# Helix packing and strand pairing on a universal stress protein

The site poses a two-part chemical problem: a binder has to cover a patch of aromatic and aliphatic side chains while also satisfying the backbone hydrogen bonds of an adjacent β-strand. The target is a putative universal stress protein from an unclassified Halodesulfovibrio, and the binder is a 71-residue miniprotein. Nothing here is measured in the lab; both the structures and the effects of mutations are computed predictions.

Target sequence: MKPQKILVPIDGSIPSKNAAKYAASLASQNGAKVILLHVYGPISQLLSGKGLQLVKEELSGHAEKLLQEYKVLLEDCGASVTTISRAGGTGNVILNVADEIGCDLIVMGSRGHSAIEGAIMGSVAIKVLHGAKCPVLVTRQLREYYPDQACFV

Starting binder: SEDEEMEEFFRQALRLFLKNGIQRVAMRVSRKMKKFARKLMRDQRKAAEARGLPFSLTIQYDDGEIESDSN

Modelled complex:
């Protein structure tokens, strides 16, 4: 059966933008939904009360803005796009959300400059490839390859 | 069949990636897809070589086995 729900982790980087565009193109061509996920960092256990609330609001607000930017990026691709944000460790959150929503494909980019030179994948991608219960596609392209068009064909 | 639809999806995905400059791909698939995955690696290598492009594909199976090919 073709994938129906495609989970796409995003972090604002060029690799994640390209991964989202590829996922949306595949989704459009196959009648699938794209679910964008942004994971923001764990919040310090030393924070409580008003300080904790202020940090949560700032991180949640940033996540909402980032996810909206991606929805705009993908709006002409012809795929259904929804969004999720979560706090926590990136790899674990991706795996947990994948189980929660019952996605049947994960598409993600590599971390680019954060990975060892020559390596295709960063530590999050390795963790997801190892722990996922559905197929995973991890892609890497040259840093300068960022085409003008909204969707790849 | 369901297996054929998933296989065609992966072929479509890799064609799209190659067409748009993705030369390095890692995939996770079920162990039962091993025959397909090996054919996909051969076909993708041929497609990349015909276009003079670099190729790298790493397959991780759900039992932990890893296979890779590159030029």
């Amino acid at each position: 059966m073709k994938p129906q729900k495609i989970l796409v982790p995003i972090d604002g980087s060029i690799p994640s933008k390209n991964a989202a565009k590829y996922a949306a193109s595949l989704a459009s061509q196959n009648g699938a939904k794209v679910i964008l996920l942004h994971v923001y960092g764990p919040i310090s256990q030393l924070l409580s009360g008003k300080g904790l609330q202020l940090v949560k609001e700032e991180l949640s607000g940033h996540a909402e803005k980032l996810l909206q930017e991606y929805k705009v990026l993908l709006e002409d691709c012809g795929a259904s796009v929804t969004t999720i944000s979560r706090a926590g460790g990136t790899g674990n959150v991706i795996l947990n959300v994948a189980d929660e929503i019952g996605c049947d494909l994960i598409v993600m980019g590599s971390r680019g400059h954060s990975a060892i030179e020559g390596a295709i994948m960063g530590s999050v991608a390795i963790k997801v490839l190892h722990g996922a219960k559905c197929p995973v596609l991890v892609t890497r392209q040259l840093r300068e390859y960022y085409p003008d068009q909204a969707c790849f064909v | 069949s369901e297996d054929e639809e998933m296989e065609e999806f992966f072929r479509q995905a890799l064609r799209l990636f190659l067409k748009n400059g993705i030369q390095r791909v890692a995939m996770r698939v079920s162990r039962k897809m091993k025959k397909f995955a090996r054919k996909l690696m051969r076909d993708q290598r041929k497609a990349a070589e015909a276009r003079g492009l670099p190729f790298s594909l790493t397959i991780q199976y759900d039992d932990g086995e890893i296979e890779s090919d590159s030029n």

At the outset, the binder's first helix lies across target Tyr22, Leu26 and Leu137, and its first strand pairs with the target between Val136 and Arg140. Each mutant is built on, and compared with, the best design so far, which I call the template. Mutations always refer to the binder.

## The first helix and the turn after it

The mutant p.Gly21Ala is predicted to bind more weakly. Gly21, in the binder's turn between helix and strand, only grazes target Gln141, and alanine adds just glancing contact with Leu142 and Arg143. Binder Phe17 also loses target Leu26. The turn may need backbone angles that come more easily to glycine.

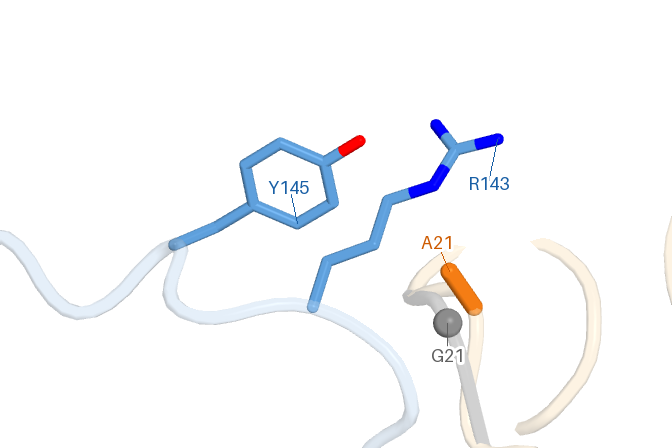
The p.Gly21Ala site near target Arg143 and Tyr145, with the old residue in gray, the new one in orange and the target's residues in blue. In every panel, a dashed line is a polar contact in that particular model; the text goes by what most predictions agree on, which may be fewer bonds.

With p.Gln12Lys, the modelled interaction gets weaker. The helical glutamine hydrogen-bonds to target Gln29 and Asn30, whereas lysine finds no stable partner. An amide can both donate and accept hydrogen bonds, which probably suits these neutral neighbours better than a charged donor does.

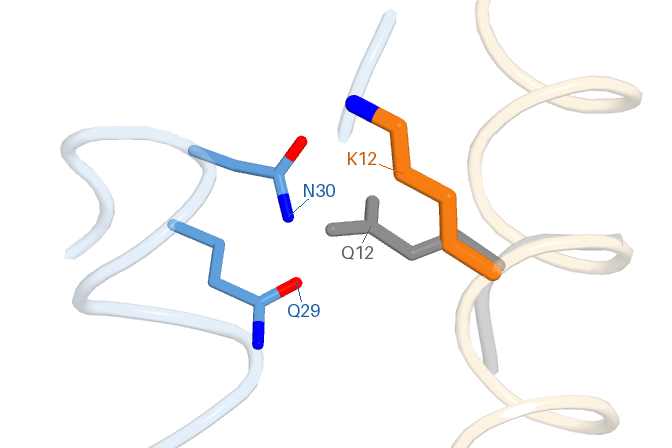
The p.Gln12Lys mutation beside target Gln29 and Asn30.

The double mutant p.Phe17Tyr + p.Gly21Asn is strongly disfavored by the calculation. Binder Phe17 sits against target Tyr22, Leu26, Leu137 and Thr139, but the mutant cannot be placed reliably on the target. Burying a hydroxyl could be costly, as could losing the turn's glycine, and the two cannot be separated here.

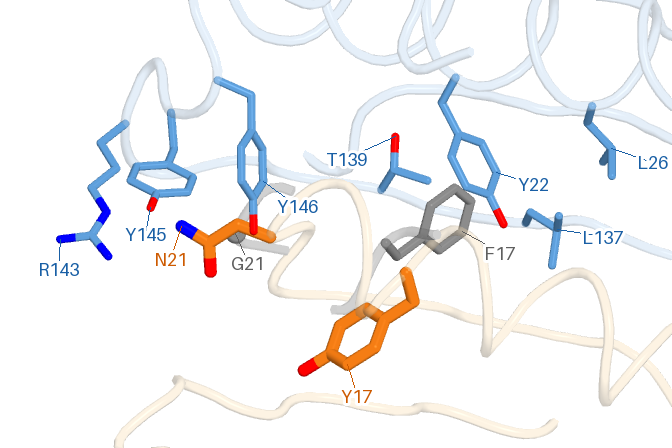
The p.Phe17Tyr + p.Gly21Asn sites, with target residues including Tyr22, Leu26, Leu137 and Arg143.

For p.Phe17Leu, the modelled interaction gets much stronger. Leucine keeps target Tyr22 and Thr139 but gives up Leu26 and Leu137. Tyr22 now hydrogen-bonds to the backbone of binder Ala13 instead of Asn20, and binder Ile22 shifts from Tyr22 to Phe152. I infer that a smaller nonpolar side chain lets the helix settle better. This mutant becomes the template.

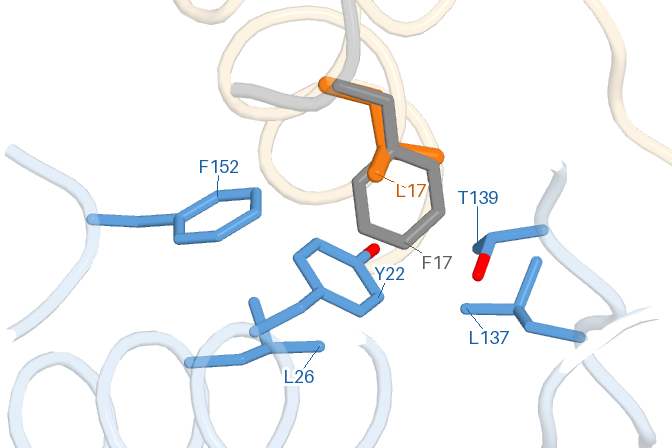
The p.Phe17Leu mutation among target Tyr22, Leu26, Leu137, Thr139 and Phe152.

## The paired strand and a neighbouring loop

The combination p.Lys19Glu + p.Arg24Val is predicted to be beneficial. On the helix, Lys19 rests on target Val153, a contact glutamate does not keep. On the strand, Arg24 makes a backbone hydrogen bond with target Arg140 but brings two positive charges together; valine merely brushes Leu137, Val138 and Thr139. Binder Gly21 gains a backbone hydrogen bond with target Leu142, and binder Leu17 reaches Phe152. Relief of repulsion is plausible, although neither mutation is tested alone. Both are carried forward.

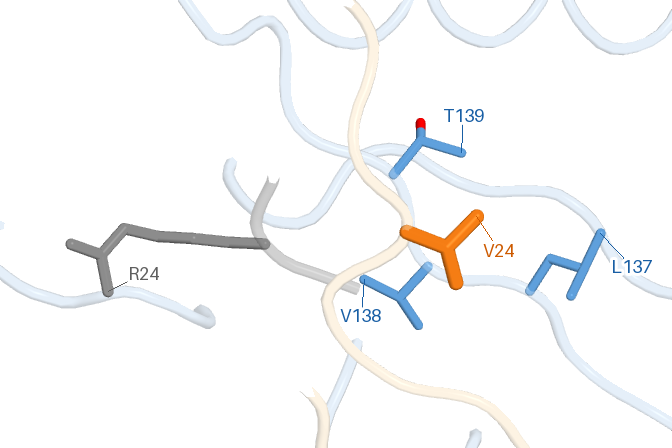
The p.Arg24Val mutation by target Leu137, Val138 and Thr139, with the old binder overlaid on the new pose.

The calculation disfavors p.Leu53Ala. Leu53, in a binder loop, leans on target Leu142, and alanine is too short to hold that contact. The lost hydrophobic cover may outweigh the contacts gained along the first helix.

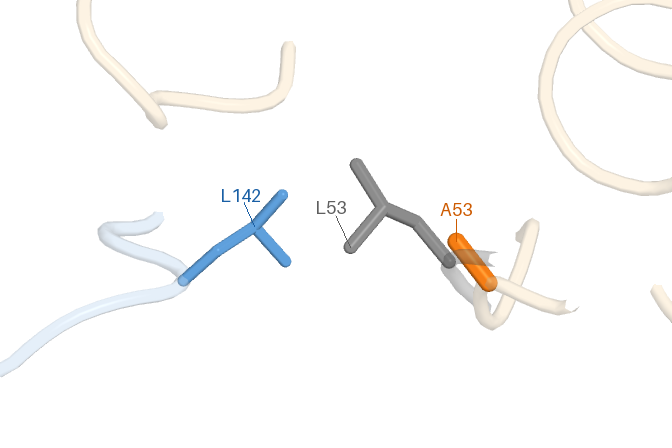
The p.Leu53Ala mutation opposite target Leu142.

The mutation p.Val25Thr is predicted to be neutral. Threonine keeps the strand's backbone hydrogen bond with target Val138 and the packing against Arg140, though not the packing against Val138. A similar β-branched shape seems sufficient, and the template keeps valine.

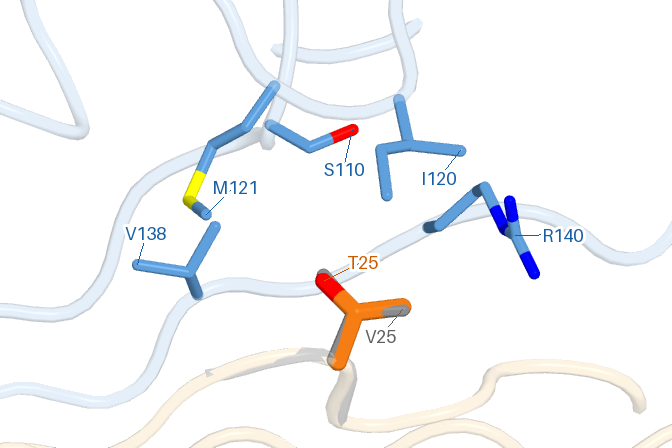
The p.Val25Thr mutation near target Ile120, Met121, Val138 and Arg140.

## The helix face and its surroundings

With p.Leu16Phe, predicted binding is essentially unchanged. The helical leucine touches target Phe152, and the ring extends to Tyr22, Ser25 and Leu26 as well, while binder Leu17 loses Phe152. The wider footprint brings no net gain, so leucine stays.

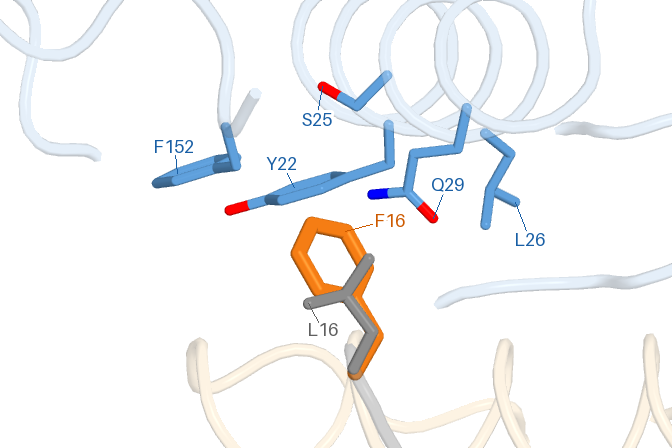
The p.Leu16Phe mutation among target Tyr22, Ser25, Leu26 and Phe152.

The calculation is indifferent to p.Ile66Leu. Neither isomer, on the binder's third strand, holds any contact with the target, and the template is kept.

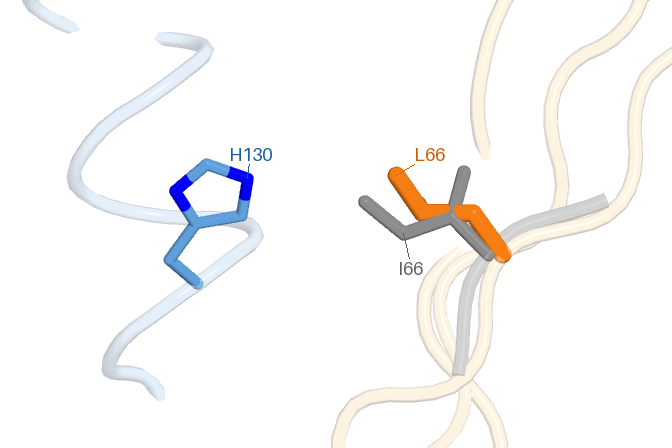
The p.Ile66Leu site, shown with target His130.

The mutant p.Asn20Asp is also predicted to be neutral. Amide and carboxylate both lie against target Phe152 at the end of the helix, so the charge appears tolerated. Binder Gln12 gains hydrogen bonds to target Gln29 and Asn30, while binder Leu16 and Ile22 lose aromatic partners. Asparagine is retained.

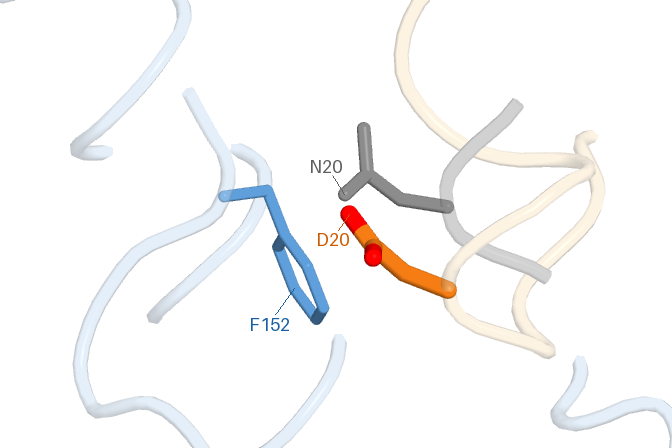
The p.Asn20Asp mutation next to target Phe152.

The pair p.Gln23Glu + p.Val24Ile is predicted to be deleterious. Glutamate keeps the glutamine's backbone bond with target Arg140 and adds a salt bridge to it, and isoleucine packs against Leu137, which valine only skims. However, binder Phe10, Leu17 and Ile22 lose target Pro135, Phe152 and Tyr22, respectively. Local gains on the strand may disturb the packing nearby, but either mutation could be responsible.

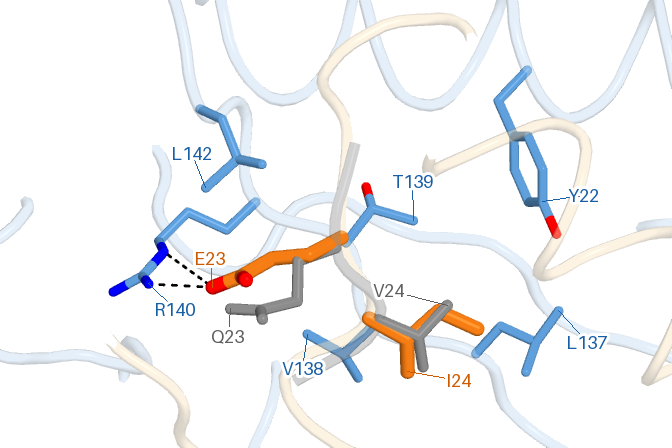
The p.Gln23Glu + p.Val24Ile mutations by target Tyr22, Leu137, Arg140 and Leu142.

With p.Ala13Ile, the binder is predicted to bind more weakly. Alanine touches target Leu26; isoleucine also reaches Leu137, and binder Leu17 parts from Phe152. The branched side chain may be too bulky for this spot under the helix.

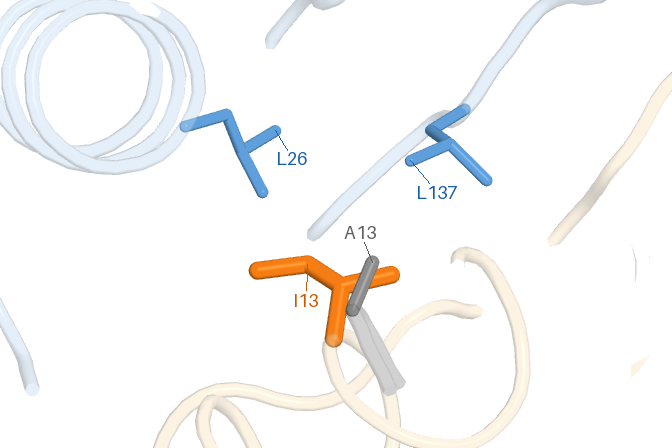
The p.Ala13Ile mutation facing target Leu26 and Leu137.

## The rim of the interface

The mutation p.Ile66Met makes no real difference to the prediction and is not kept. Methionine, like isoleucine, stays clear of the target. Binder Leu17 again loses target Phe152, so losing that contact need not carry a penalty.

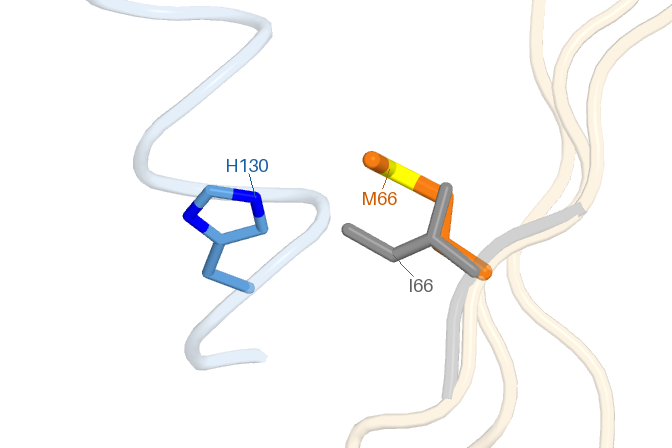
The p.Ile66Met site, shown with target His130.

The calculation treats p.Leu53Ile as neutral. Isoleucine preserves the loop's contact with target Leu142, suggesting, alongside the alanine mutant, that nonpolar bulk matters more than branching. Leucine remains.

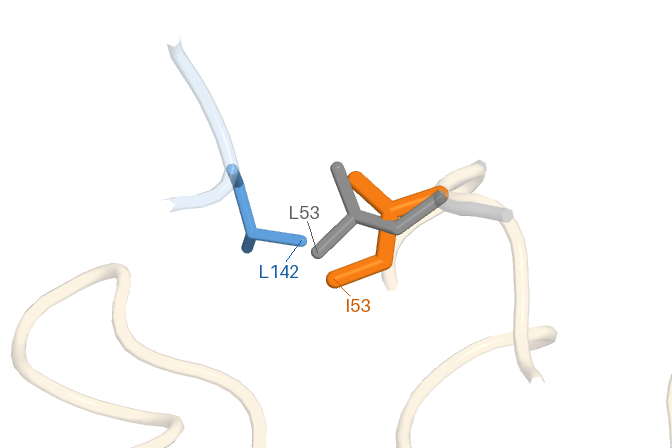
The p.Leu53Ile mutation against target Leu142.

For p.Glu5Ser + p.Ile22Glu, the modelled interaction holds about level. Serine gives up the helical glutamate's packing on target Met1. At the start of the strand, Ile22 lies on target Tyr22 and Thr139, whereas glutamate hydrogen-bonds to Tyr146 and the Leu142 backbone. These polar contacts may offset the losses, which include binder Leu53 on Leu142. Neither mutation is kept.

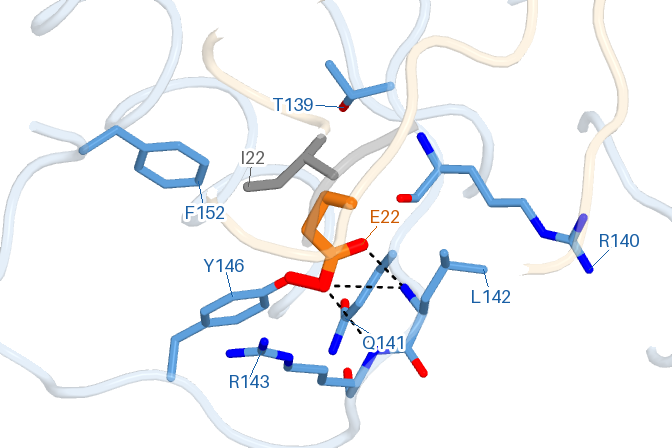
The p.Ile22Glu mutation among target Thr139, Gln141, Leu142 and Tyr146.

The mutant p.Glu2Thr is predicted to be neutral and is set aside. Both residues, at the start of the helix, touch target Met1 and bond to it backbone to backbone, which requires no particular side chain.

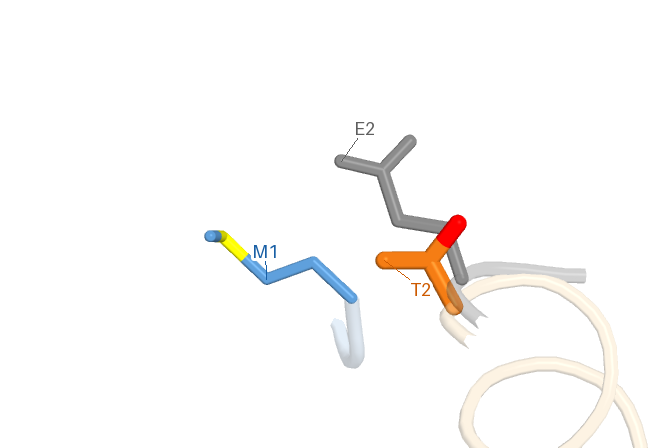
The p.Glu2Thr mutation beside target Met1.

## The middle of the helix and the strand

With p.Ala13Pro, the binder is predicted to bind more tightly. Proline leaves alanine's partner, target Leu26, and only brushes Tyr22. Binder Gln12 now packs against Leu26, Arg15 hydrogen-bonds to target Ser25, and Phe9 reaches target Met1, while binder Glu2 and Met6 lose contacts at the target's N-terminus. Proline usually disrupts a helix, and here a bend may reseat it in a way that isoleucine's bulk does not. This mutant becomes the template.

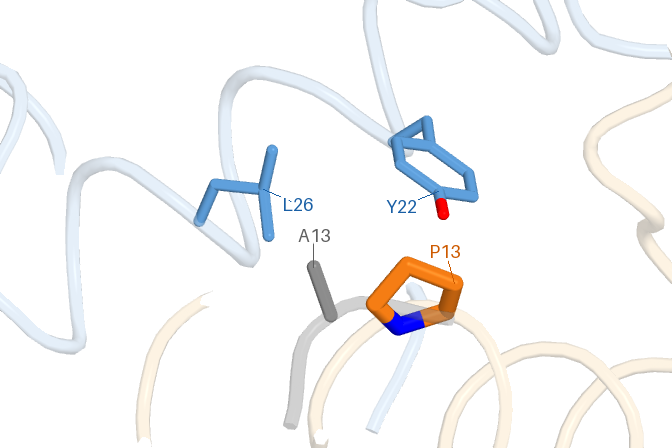
The p.Ala13Pro mutation near target Tyr22 and Leu26.

On this template, p.Glu8Leu + p.Leu16Phe is predicted to be neutral. Glu8 only grazes target Gln29, and leucine finds no partner. Phe16 adds target Ser25 and Leu26 to the leucine's Tyr22 and Phe152, but binder Arg15 and Gln60 lose hydrogen bonds to target Ser25 and the Leu129 backbone. Gains and losses may cancel, and the template stands.

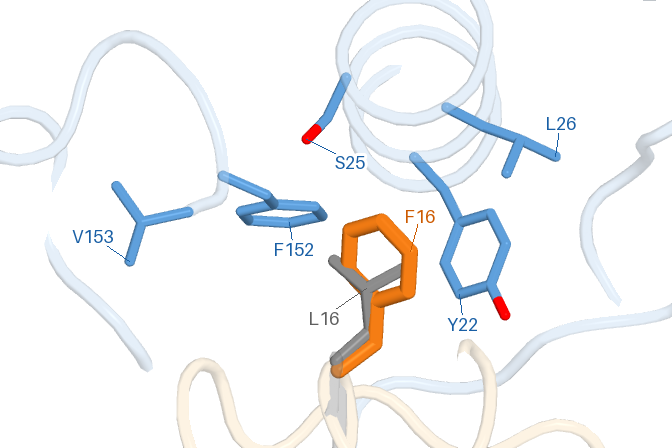
The p.Leu16Phe mutation among target Tyr22, Ser25, Leu26, Phe152 and Val153.

The mutation p.Ala26Pro is predicted to be severely deleterious. Ala26 nestles against target Met121, Leu129 and Val138 and pairs its backbone with Val138; the mutant has no dependable bound pose. Proline lacks an amide hydrogen and fits poorly within a sheet, so it probably breaks the pairing.

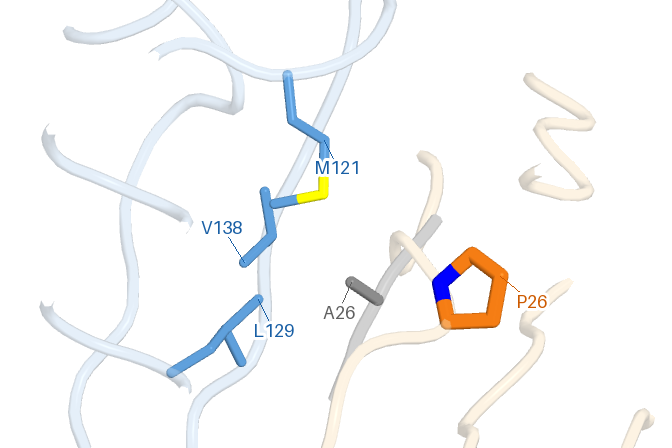
The p.Ala26Pro site by target Met121, Leu129 and Val138.

## What the target asks of a binder

The best design carries p.Ala13Pro + p.Phe17Leu + p.Lys19Glu + p.Arg24Val. Its interface is confidently modelled, and it is predicted to bind much more tightly than the starting binder.

Final binder: SEDEEMEEFFRQPLRLLLENGIQVVAMRVSRKMKKFARKLMRDQRKAAEARGLPFSLTIQYDDGEIESDSN

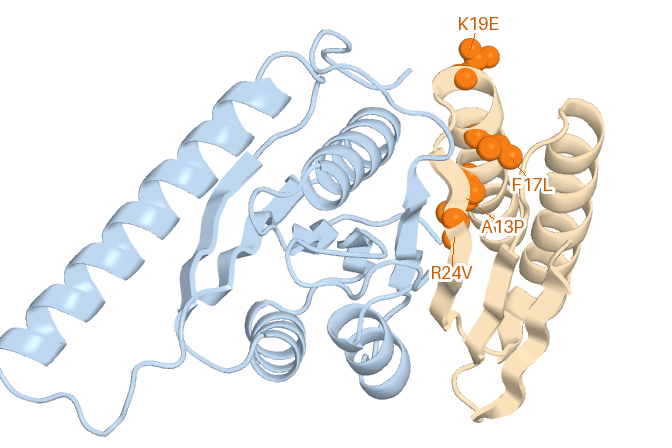
The final complex, with the target in pale blue, the binder in pale orange and the side chains that differ from the start as orange spheres.

The predictions favor an unbroken edge strand, with binder Gln23, Val25, Ala26 and Arg28 bonding to the backbone of target Arg140, Val138 and Val136. Arg28, never mutated, also bonds to the backbone of target Leu129, His130 and Ala132. Proline at 26 is to be avoided. Valine at 24 is favored over an arginine near target Arg140, although only tested together with Glu19.

Around the helix, binder Phe9 covers target Met1, Pro3 and Leu105, while Leu16 and Ile22 cover Tyr22 and Phe152. The calculation prefers leucine to phenylalanine at 17 and proline to alanine at 13, even though neither is a firm contact in the final model, so they probably help by shaping the fit. It also favors glycine at 21, glutamine over lysine at 12, and leucine or isoleucine at 53 against target Leu142, while positions 2 and 66 tolerate the changes tried. Simply adding contact is not favored: extra bulk is predicted to be neutral at 16 and deleterious at 13.